The target is an iron-molybdenum cofactor biosynthesis protein from a candidate division WOR-3 bacterium, possibly a single domain of it: MIKKIATASEDGKVLSSHFGRAKGFVIIEVENSEIKSISFVPNSEPCGNHECDEYHGEHHSRGSKHERILKNLEGVDIVIAGGMGGAIYEELKRAGKQVFITDQRDIMEAIKLLLEGKLDNLEELLH

The starting binder is a nanobody: QVQLVESGGGLVQAGDSLRLSCAASGRTSGSGFMGWFRQALGKEREFVAVIRWIDGGAYYTDSVKGRFTISRDNAKNTVYLQMNSLKPEDTAVYYCARAEFLSRSDYNRPKFWDYWGQGTQVTVSS

Modelled complex:
């Protein structure tokens, strides 16, 4: 069985503290505790040209931002993050995803700990 | 695929001990999690215990702490549940389960467990 893991990152190596607004997601596919692929998927904005926060003529509700995050993570089983808001955390879990909030900075070290069953979920790091 | 087969269930009296076994077969890694759930008549399936395969780290639901011990035999791909000081409230069908990934906050959520055994009945009479 293949599992997909998503982490938010600006550079593909370090966990972003801004899960929903990072430049993209590192997607890791794992089967039988072996990494099968690693890719970077850019985090596209619905406005196309600019981030919606910087285009003052539009306001996106919390629900609309969460819907975009969930769409970007379709097919993802596991999420690893340096932090996120409590509301999106609960929405990810309700969508059937496992979420690990970690103080690890390096993505590949976090993946190693996950594969060993030793990655903790530090809910105290939620915002 | 992974197949899980439980054994060791039965009828015992309150205060007795019983040992359940769960043999895993098929393609298994040297990591992941094995655990036990139970389901009493008319109730939802509830978490009992989990063992992390790589190092034997174990966690228990509060109602069984100090009475139940989960353990493993790596060579046999088998997990055990030693149940001491059994009470009538422990009466249930006991299910073995396996998961590749779990956080501690998700141990009690059946939907994150990937494989399930058929169950073995444990009945504790007063």
């Amino acid at each position: 069985m293949i599992k997909k893991i998503a982490t938010a990152s600006e550079d593909g190596k370090v966990l972003s503290s801004h899960f929903g607004r990072a430049k993209g997601f590192v997607i890791i596919e794992v089967e039988n505790s072996e990494i099968k692929s690693i890719s970077f998927v850019p985090n596209s904005e619905p406005c196309g040209n600019h981030e919606c926060d910087e285009y003052h003529g539009e306001h996106h509700s919390r629900g609309s931002k969460h819907e975009r995050i969930l769409k970007n993570l379709e097919g993802v089983d596991i999420v690893i993050a340096g932090g996120m808001g409590g509301a999106i955390y609960e929405e990810l879990k309700r969508a059937g995803k496992q979420v690990f909030i970690t103080d690890q900075r390096d993505i590949m070290e976090a993946i190693k700990l996950l594969l060993e069953g030793k990655l903790d979920n530090l809910e105290e790091l939620l915002h | 695929q992974v197949q899980l087969v439980e054994s060791g269930g039965g009828l015992v009296q309150a205060g007795d001990s019983l040992r359940l076994s769960c043999a895993a077969s098929g393609r298994t890694s040297g990591s992941g999690f094995m655990g036990w759930f139970r389901q009493a008549l008319g109730k939802e399936r509830e978490f009992v215990a989990v063992i992390r395969w790589i190092d034997g780290g174990a966690y228990y639901t509060d109602s069984v702490k100090g009475r139940f011990t989960i353990s493993r035999d790596n060579a046999k791909n088998t997990v055990y549940l030693q149940m001491n000081s059994l009470k009538p409230e422990d009466t249930a069908v006991y299910y073995c389960a396996r998961a590749e990934f779990l956080s501690r906050s998700d141990y009690n959520r059946p939907k994150f467990w990937d494989y399930w055994g058929q169950g073995t009945q444990v009945t504790v009479s007063s």

Residues are numbered sequentially along each chain, not by an antibody scheme. The site spans target strand residues (K3, I5, V30, I78, Q98 to F100), a helical stretch (L114 to E116) and loops around M1, S33, G96 and K118. The binder's CDR1 lies by target N32 and S33, CDR2 by E116 and G117, and CDR3 across the strands. All structures and outcomes here are computed rather than measured, so real binding may differ.

The starting design is the first incumbent, and the first candidate changes it with F101V and D114P. Binder F101 nestles among target K3, V30, I78, L114 and L115, while binder D114 forms a salt bridge with target K3. Predicted binding is far weaker, and no reliable pose emerges. Valine is probably too small for this hydrophobic patch and proline cannot pair with lysine, but their effects cannot be separated.

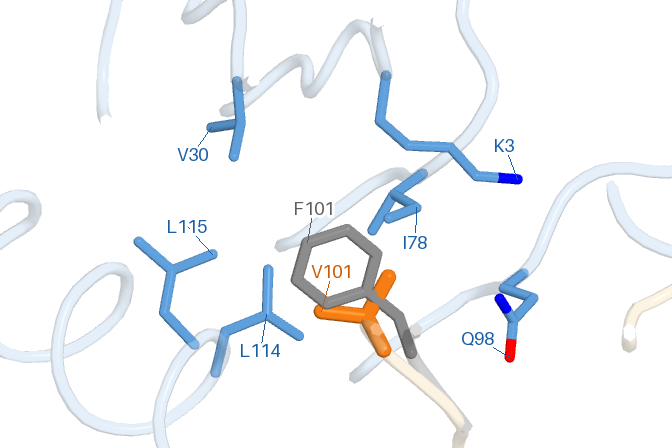
F101V beside target V30, I78 and L114, with the old side chain gray, the new one orange and target residues blue. These views use one predicted model apiece and draw its polar contacts as dashes; only those that persist from model to model count as bonds in the text.

Next come R27H, F101N and L102P. Binder R27 rests against target N32, F101 covers the hydrophobic patch, and L102 grazes target Q98 and F100. The candidate is expected to be a much weaker binder, with an uncertain placement. Asparagine suits a greasy surface poorly, and proline may distort the loop where F101's backbone hydrogen-bonds to target Q98.

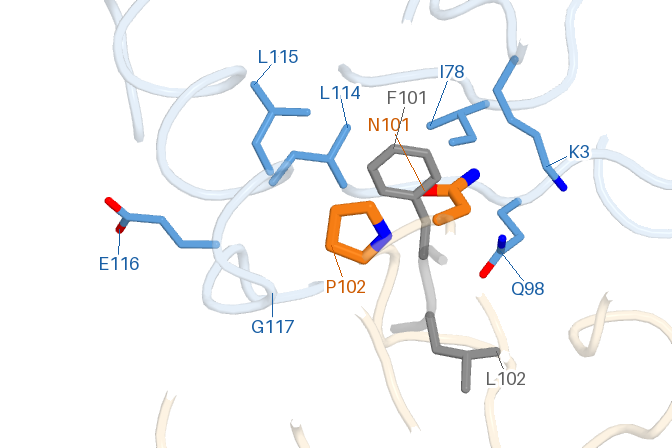
F101N and L102P, laid onto the earlier design's pose, near target I78, Q98 and L114.

R52L and R104Y replace arginines that respectively lie against target G117 and pair with target D120. The modelled interface deteriorates sharply. Leucine still reaches G117, but tyrosine finds no lasting partner, so the lost salt bridge is a plausible cause.

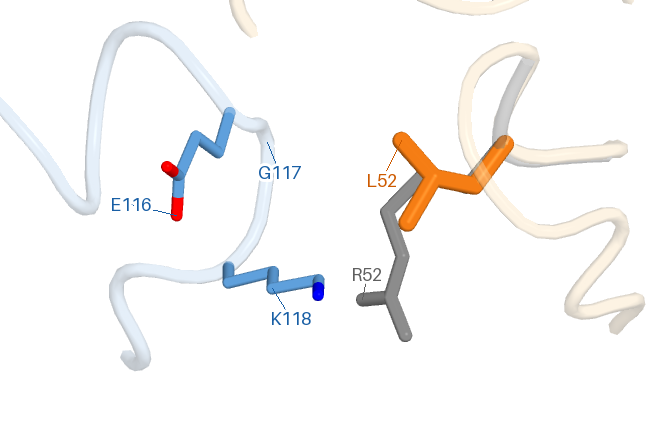
R52L beside target E116, G117 and K118.

S105R, D106K and Y115F are tried together. Binder S105 hydrogen-bonds to target K93 and N121, D106 pairs with that same lysine, and Y115 brushes target M1. This combination is predicted to be very harmful, leaving no dependable pose. Binder R109 already sits near target K93, so further positive charge probably adds repulsion.

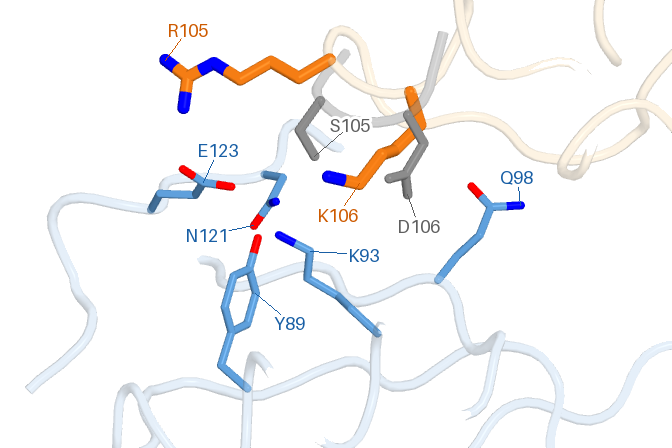
S105R and D106K near target K93, Q98 and N121.

L102H alters the leucine skimming target Q98 and F100, and D114E lengthens the acid paired with target K3. The candidate is predicted to bind more weakly. Both positions keep their contacts, but binder E100 loses its hydrogen bond to the target N32 backbone, suggesting a small shift in CDR3.

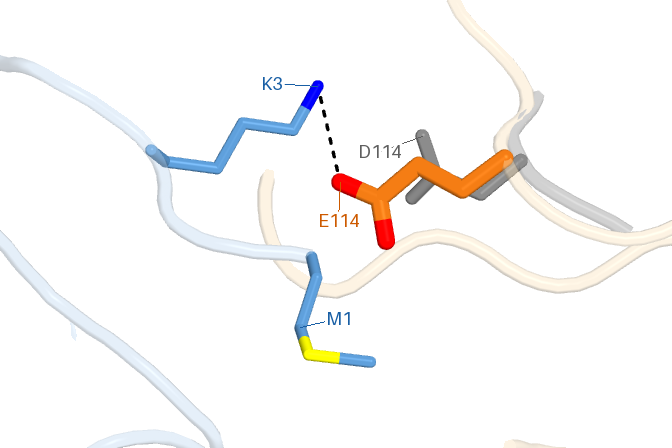
D114E beside target M1 and K3.

S31D and D106N change a serine hydrogen-bonded to target S33 and the aspartate paired with target K93. Predicted binding is stronger, and this candidate becomes the incumbent. Binder D31 now lies against target E116, and N106 hydrogen-bonds to target Q98. Binder S29 and S105 lose hydrogen bonds, but R109 no longer crowds target K93. Relief of that repulsion may help, though neither mutation can be credited alone.

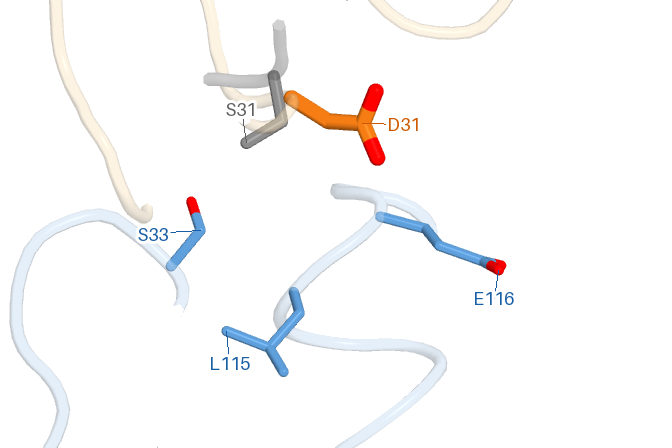
S31D beside target S33, L115 and E116.

On this background come L102I and S103N. Binder L102 makes only glancing contact, while S103 touches target F100 and hydrogen-bonds through its backbone to target Q98. The modelled interface deteriorates. Asparagine keeps those contacts and adds a hydrogen bond to the target V99 backbone, and isoleucine remains peripheral, so the contacts do not explain the decline.

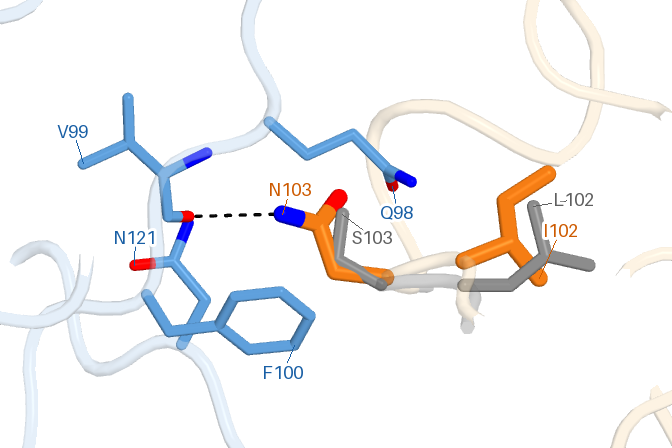
S103N and L102I beside target Q98, V99 and F100.

Another candidate pairs S103N, at the serine against target F100, with R27Y, at the arginine against target N32. Predicted binding is about the same, and the incumbent stays. Binder N103 again bonds to target V99 and F101 gains target I5, while Y27 scarcely reaches N32. Small gains and losses may cancel.

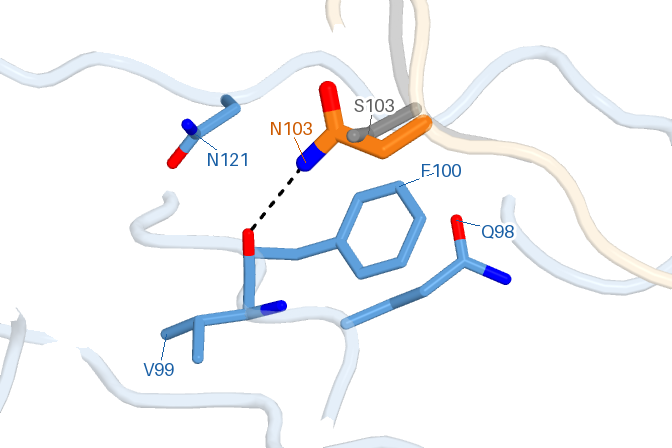
S103N beside target Q98, V99, F100 and N121.

G30H and F112S replace a glycine at the edge of target S33 and a ring lying over target G96 and Q98. The pair is predicted to be very harmful, and no convincing pose is found. Serine cannot cover the surface that phenylalanine does, and histidine may restrict a loop that needs glycine's flexibility.

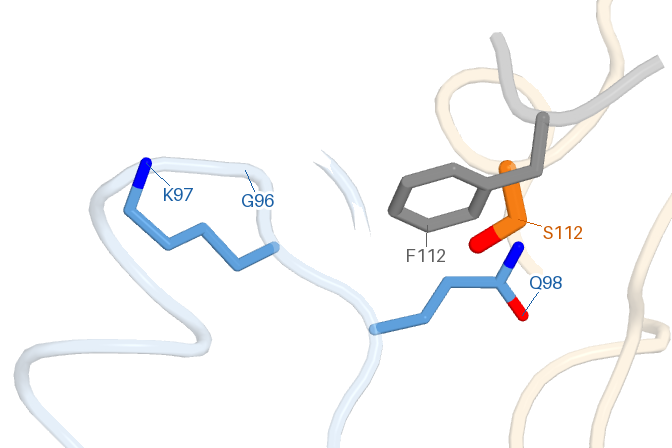
F112S beside target G96, K97 and Q98.

D31T, R52K and N106G act on all the CDRs. The old residues contact, respectively, target E116, target G117 and K118, and target Q98. Predicted binding is much weaker. Binder T31 hydrogen-bonds to target S33 and the L115 backbone, and K52 to the G117 backbone. However, G106 has no steady partner and binder F33 leaves target G117, losses that may outweigh the new bonds.

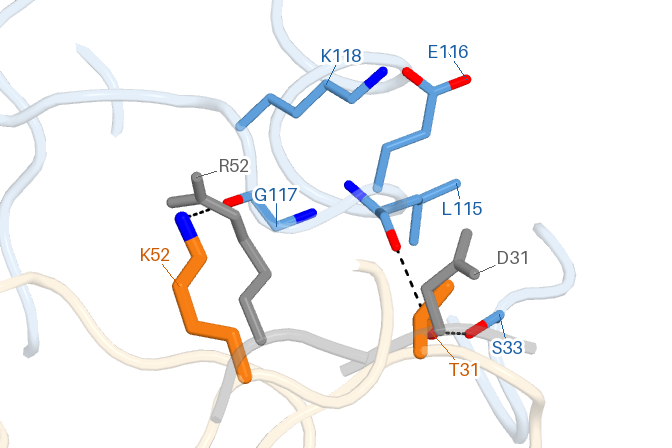
D31T and R52K near target S33, L115 and G117.

R27Y, L102I and S103N are now combined, at residues that meet target N32, graze Q98 and rest on F100. The candidate is predicted to bind far more weakly. Binder Y27 loses steady contact, although N103 also reaches target N121. Since R27Y with S103N is neutral, L102I is what tips this combination. Perhaps its branching next to the backbone strains the loop.

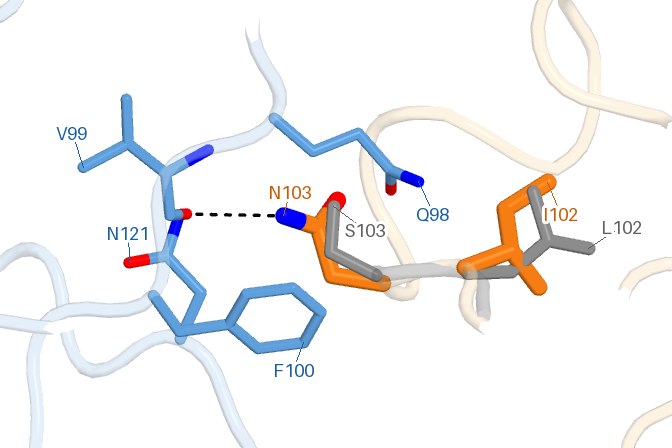
S103N and L102I near target Q98, F100 and N121.

L102M and S103F alter the same CDR3 neighbours beside target Q98 and F100. The modelled interface deteriorates badly, with no trustworthy pose. A rigid ring may not fit at 103, or the loop may depend on leucine at 102.

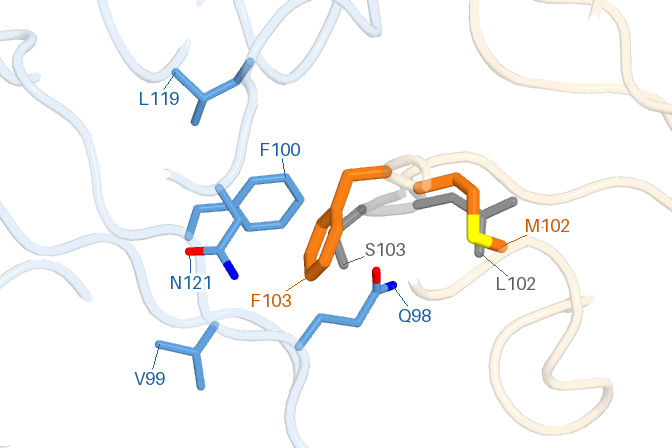
S103F and L102M near target Q98, F100 and L119.

The following candidate carries R27Y, D31R and S103N, whose old side chains lie against target N32, E116 and F100. It is expected to be a stronger binder and takes over as incumbent. Binder Y27 rests on target N32, R31 on S33 and L115, and N103 bonds to V99 while touching F100 and N121. Binder S29 and R52 gain hydrogen bonds to target S33 and the G117 backbone. D31R is the only difference from the neutral pair, so it earns the credit here, perhaps by removing an acid beside target E116 and reaching L115.

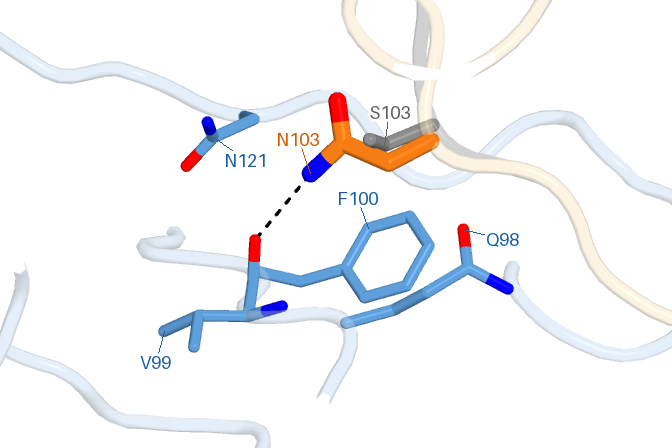
S103N with target Q98, V99, F100 and N121.

R52K and L102V follow. Binder R52 bonds to the target G117 backbone and leans on K118, while L102 remains marginal. Predicted binding is far weaker. Lysine keeps the G117 bond but loses K118, binder D55 loses its salt bridge to that target lysine, and binder N103 loses its backbone bond to target Q98. Each mutation may unsettle its own loop.

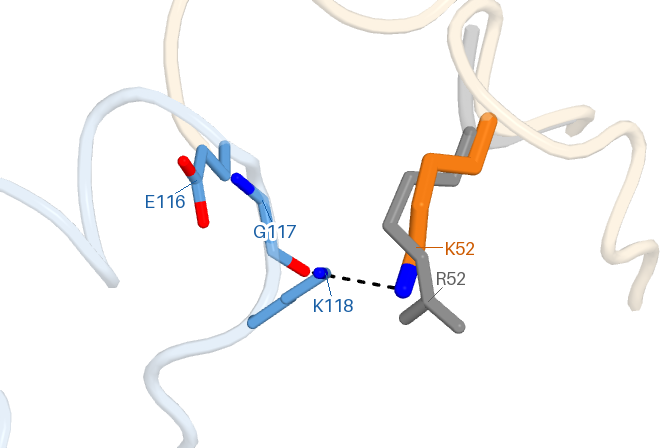
R52K near target E116, G117 and K118.

S29G, D55H and N103R replace the binder's partners for target S33, K118 and V99. The result is expected to be a much weaker binder, and its pose is unresolved. Glycine lacks the hydroxyl, histidine lacks the negative charge, and arginine may be too long or too near target K93.

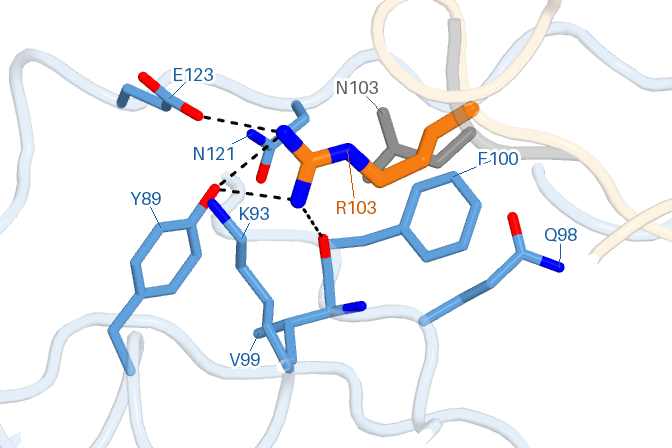
N103R near target K93, Q98, F100 and N121.

Then come R31K, L102W and Y115N. Binder R31 contacts target S33 and L115, L102 skims Q98 and F100, and Y115 rests on M1. The candidate is predicted to bind much more weakly. Lysine loses L115, asparagine loses M1, and tryptophan gains nothing. Binder Y27 and S29 also lose their contacts, suggesting that CDR1 loosens.

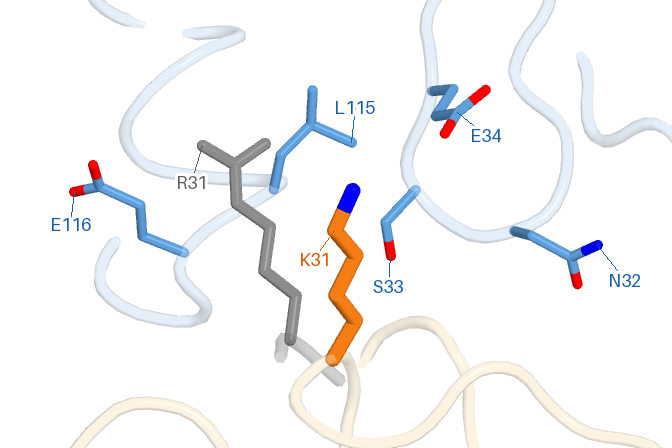
R31K near target S33, L115 and E116.

R31Q and N103L change the arginine against target S33 and L115 and the asparagine bonded to target V99. The modelled interface improves, making this the incumbent. Binder Q31 keeps L115, and Y115 gains a hydrogen bond to the target M1 backbone. Leucine gives up the V99 bond but retains the backbone bond to Q98 and sits against F100 and N121. A nonpolar side chain plausibly suits the F100 ring, though the mutations are not tested separately.

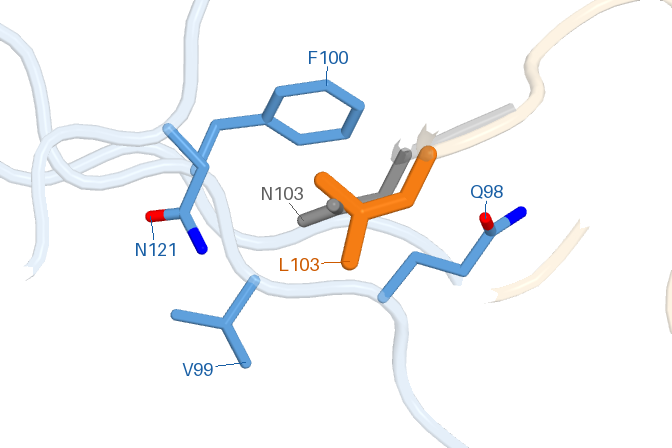
N103L beside target Q98, F100 and N121.

Y27F and Y115H replace tyrosines that touch target N32 and bond to the target M1 backbone. The pair is predicted to be harmless but no real gain, so the incumbent stands. Neither new ring holds a steady contact, suggesting that these edge interactions contribute little.

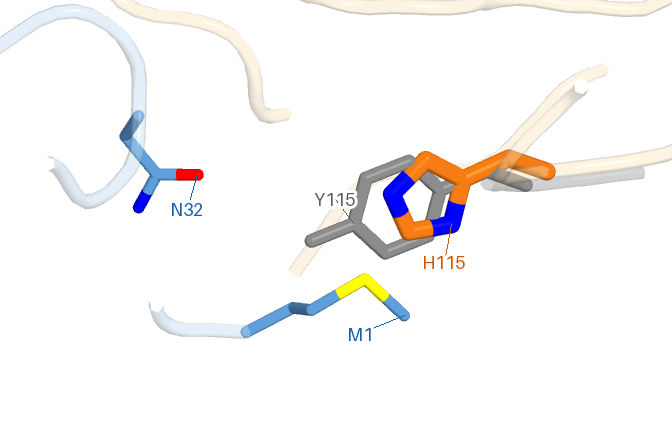
Y115H near target M1 and N32.

The best design overall carries R27Y, S31Q, S103L and D106N. It has a confidently modelled interface and is predicted to bind far more tightly than the start: QVQLVESGGGLVQAGDSLRLSCAASGYTSGQGFMGWFRQALGKEREFVAVIRWIDGGAYYTDSVKGRFTISRDNAKNTVYLQMNSLKPEDTAVYYCARAEFLLRSNYNRPKFWDYWGQGTQVTVSS

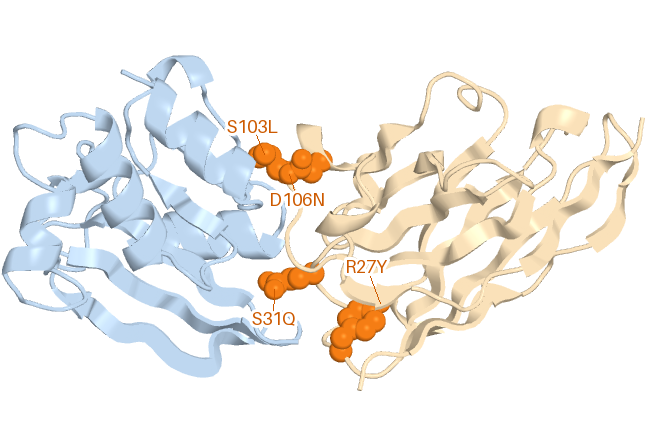
The final complex, with the target pale blue, the binder pale orange and side chains that differ from the start as orange spheres.

Although most evidence comes from combined mutations, the predictions favor a binder anchored by CDR3. That means a large hydrophobic ring at 101 against target I5, V30, I78, L114 and L115, another at 112 over target G96 and Q98, and backbone hydrogen bonds from 101 and 103 to target Q98. They favor leucine at 103 beside target F100, and neutral amides at 31 and 106 by target L115 and Q98. Around this core, binder R104, D114 and D55 complement the charges of target D120, K3 and K118, while binder R52 and E100 hold the target backbone at G117 and at N32 and S33.

The predictions argue against shrinking F101 or F112, replacing R52, placing phenylalanine or arginine at 103, or adding positive charge near target K93. Binder L102 is also best kept: it hardly contacts the target, yet every candidate that replaces it is predicted to bind more weakly, perhaps because it shapes the loop. Binder positions 27 and 115 appear more forgiving, at least of other aromatic rings.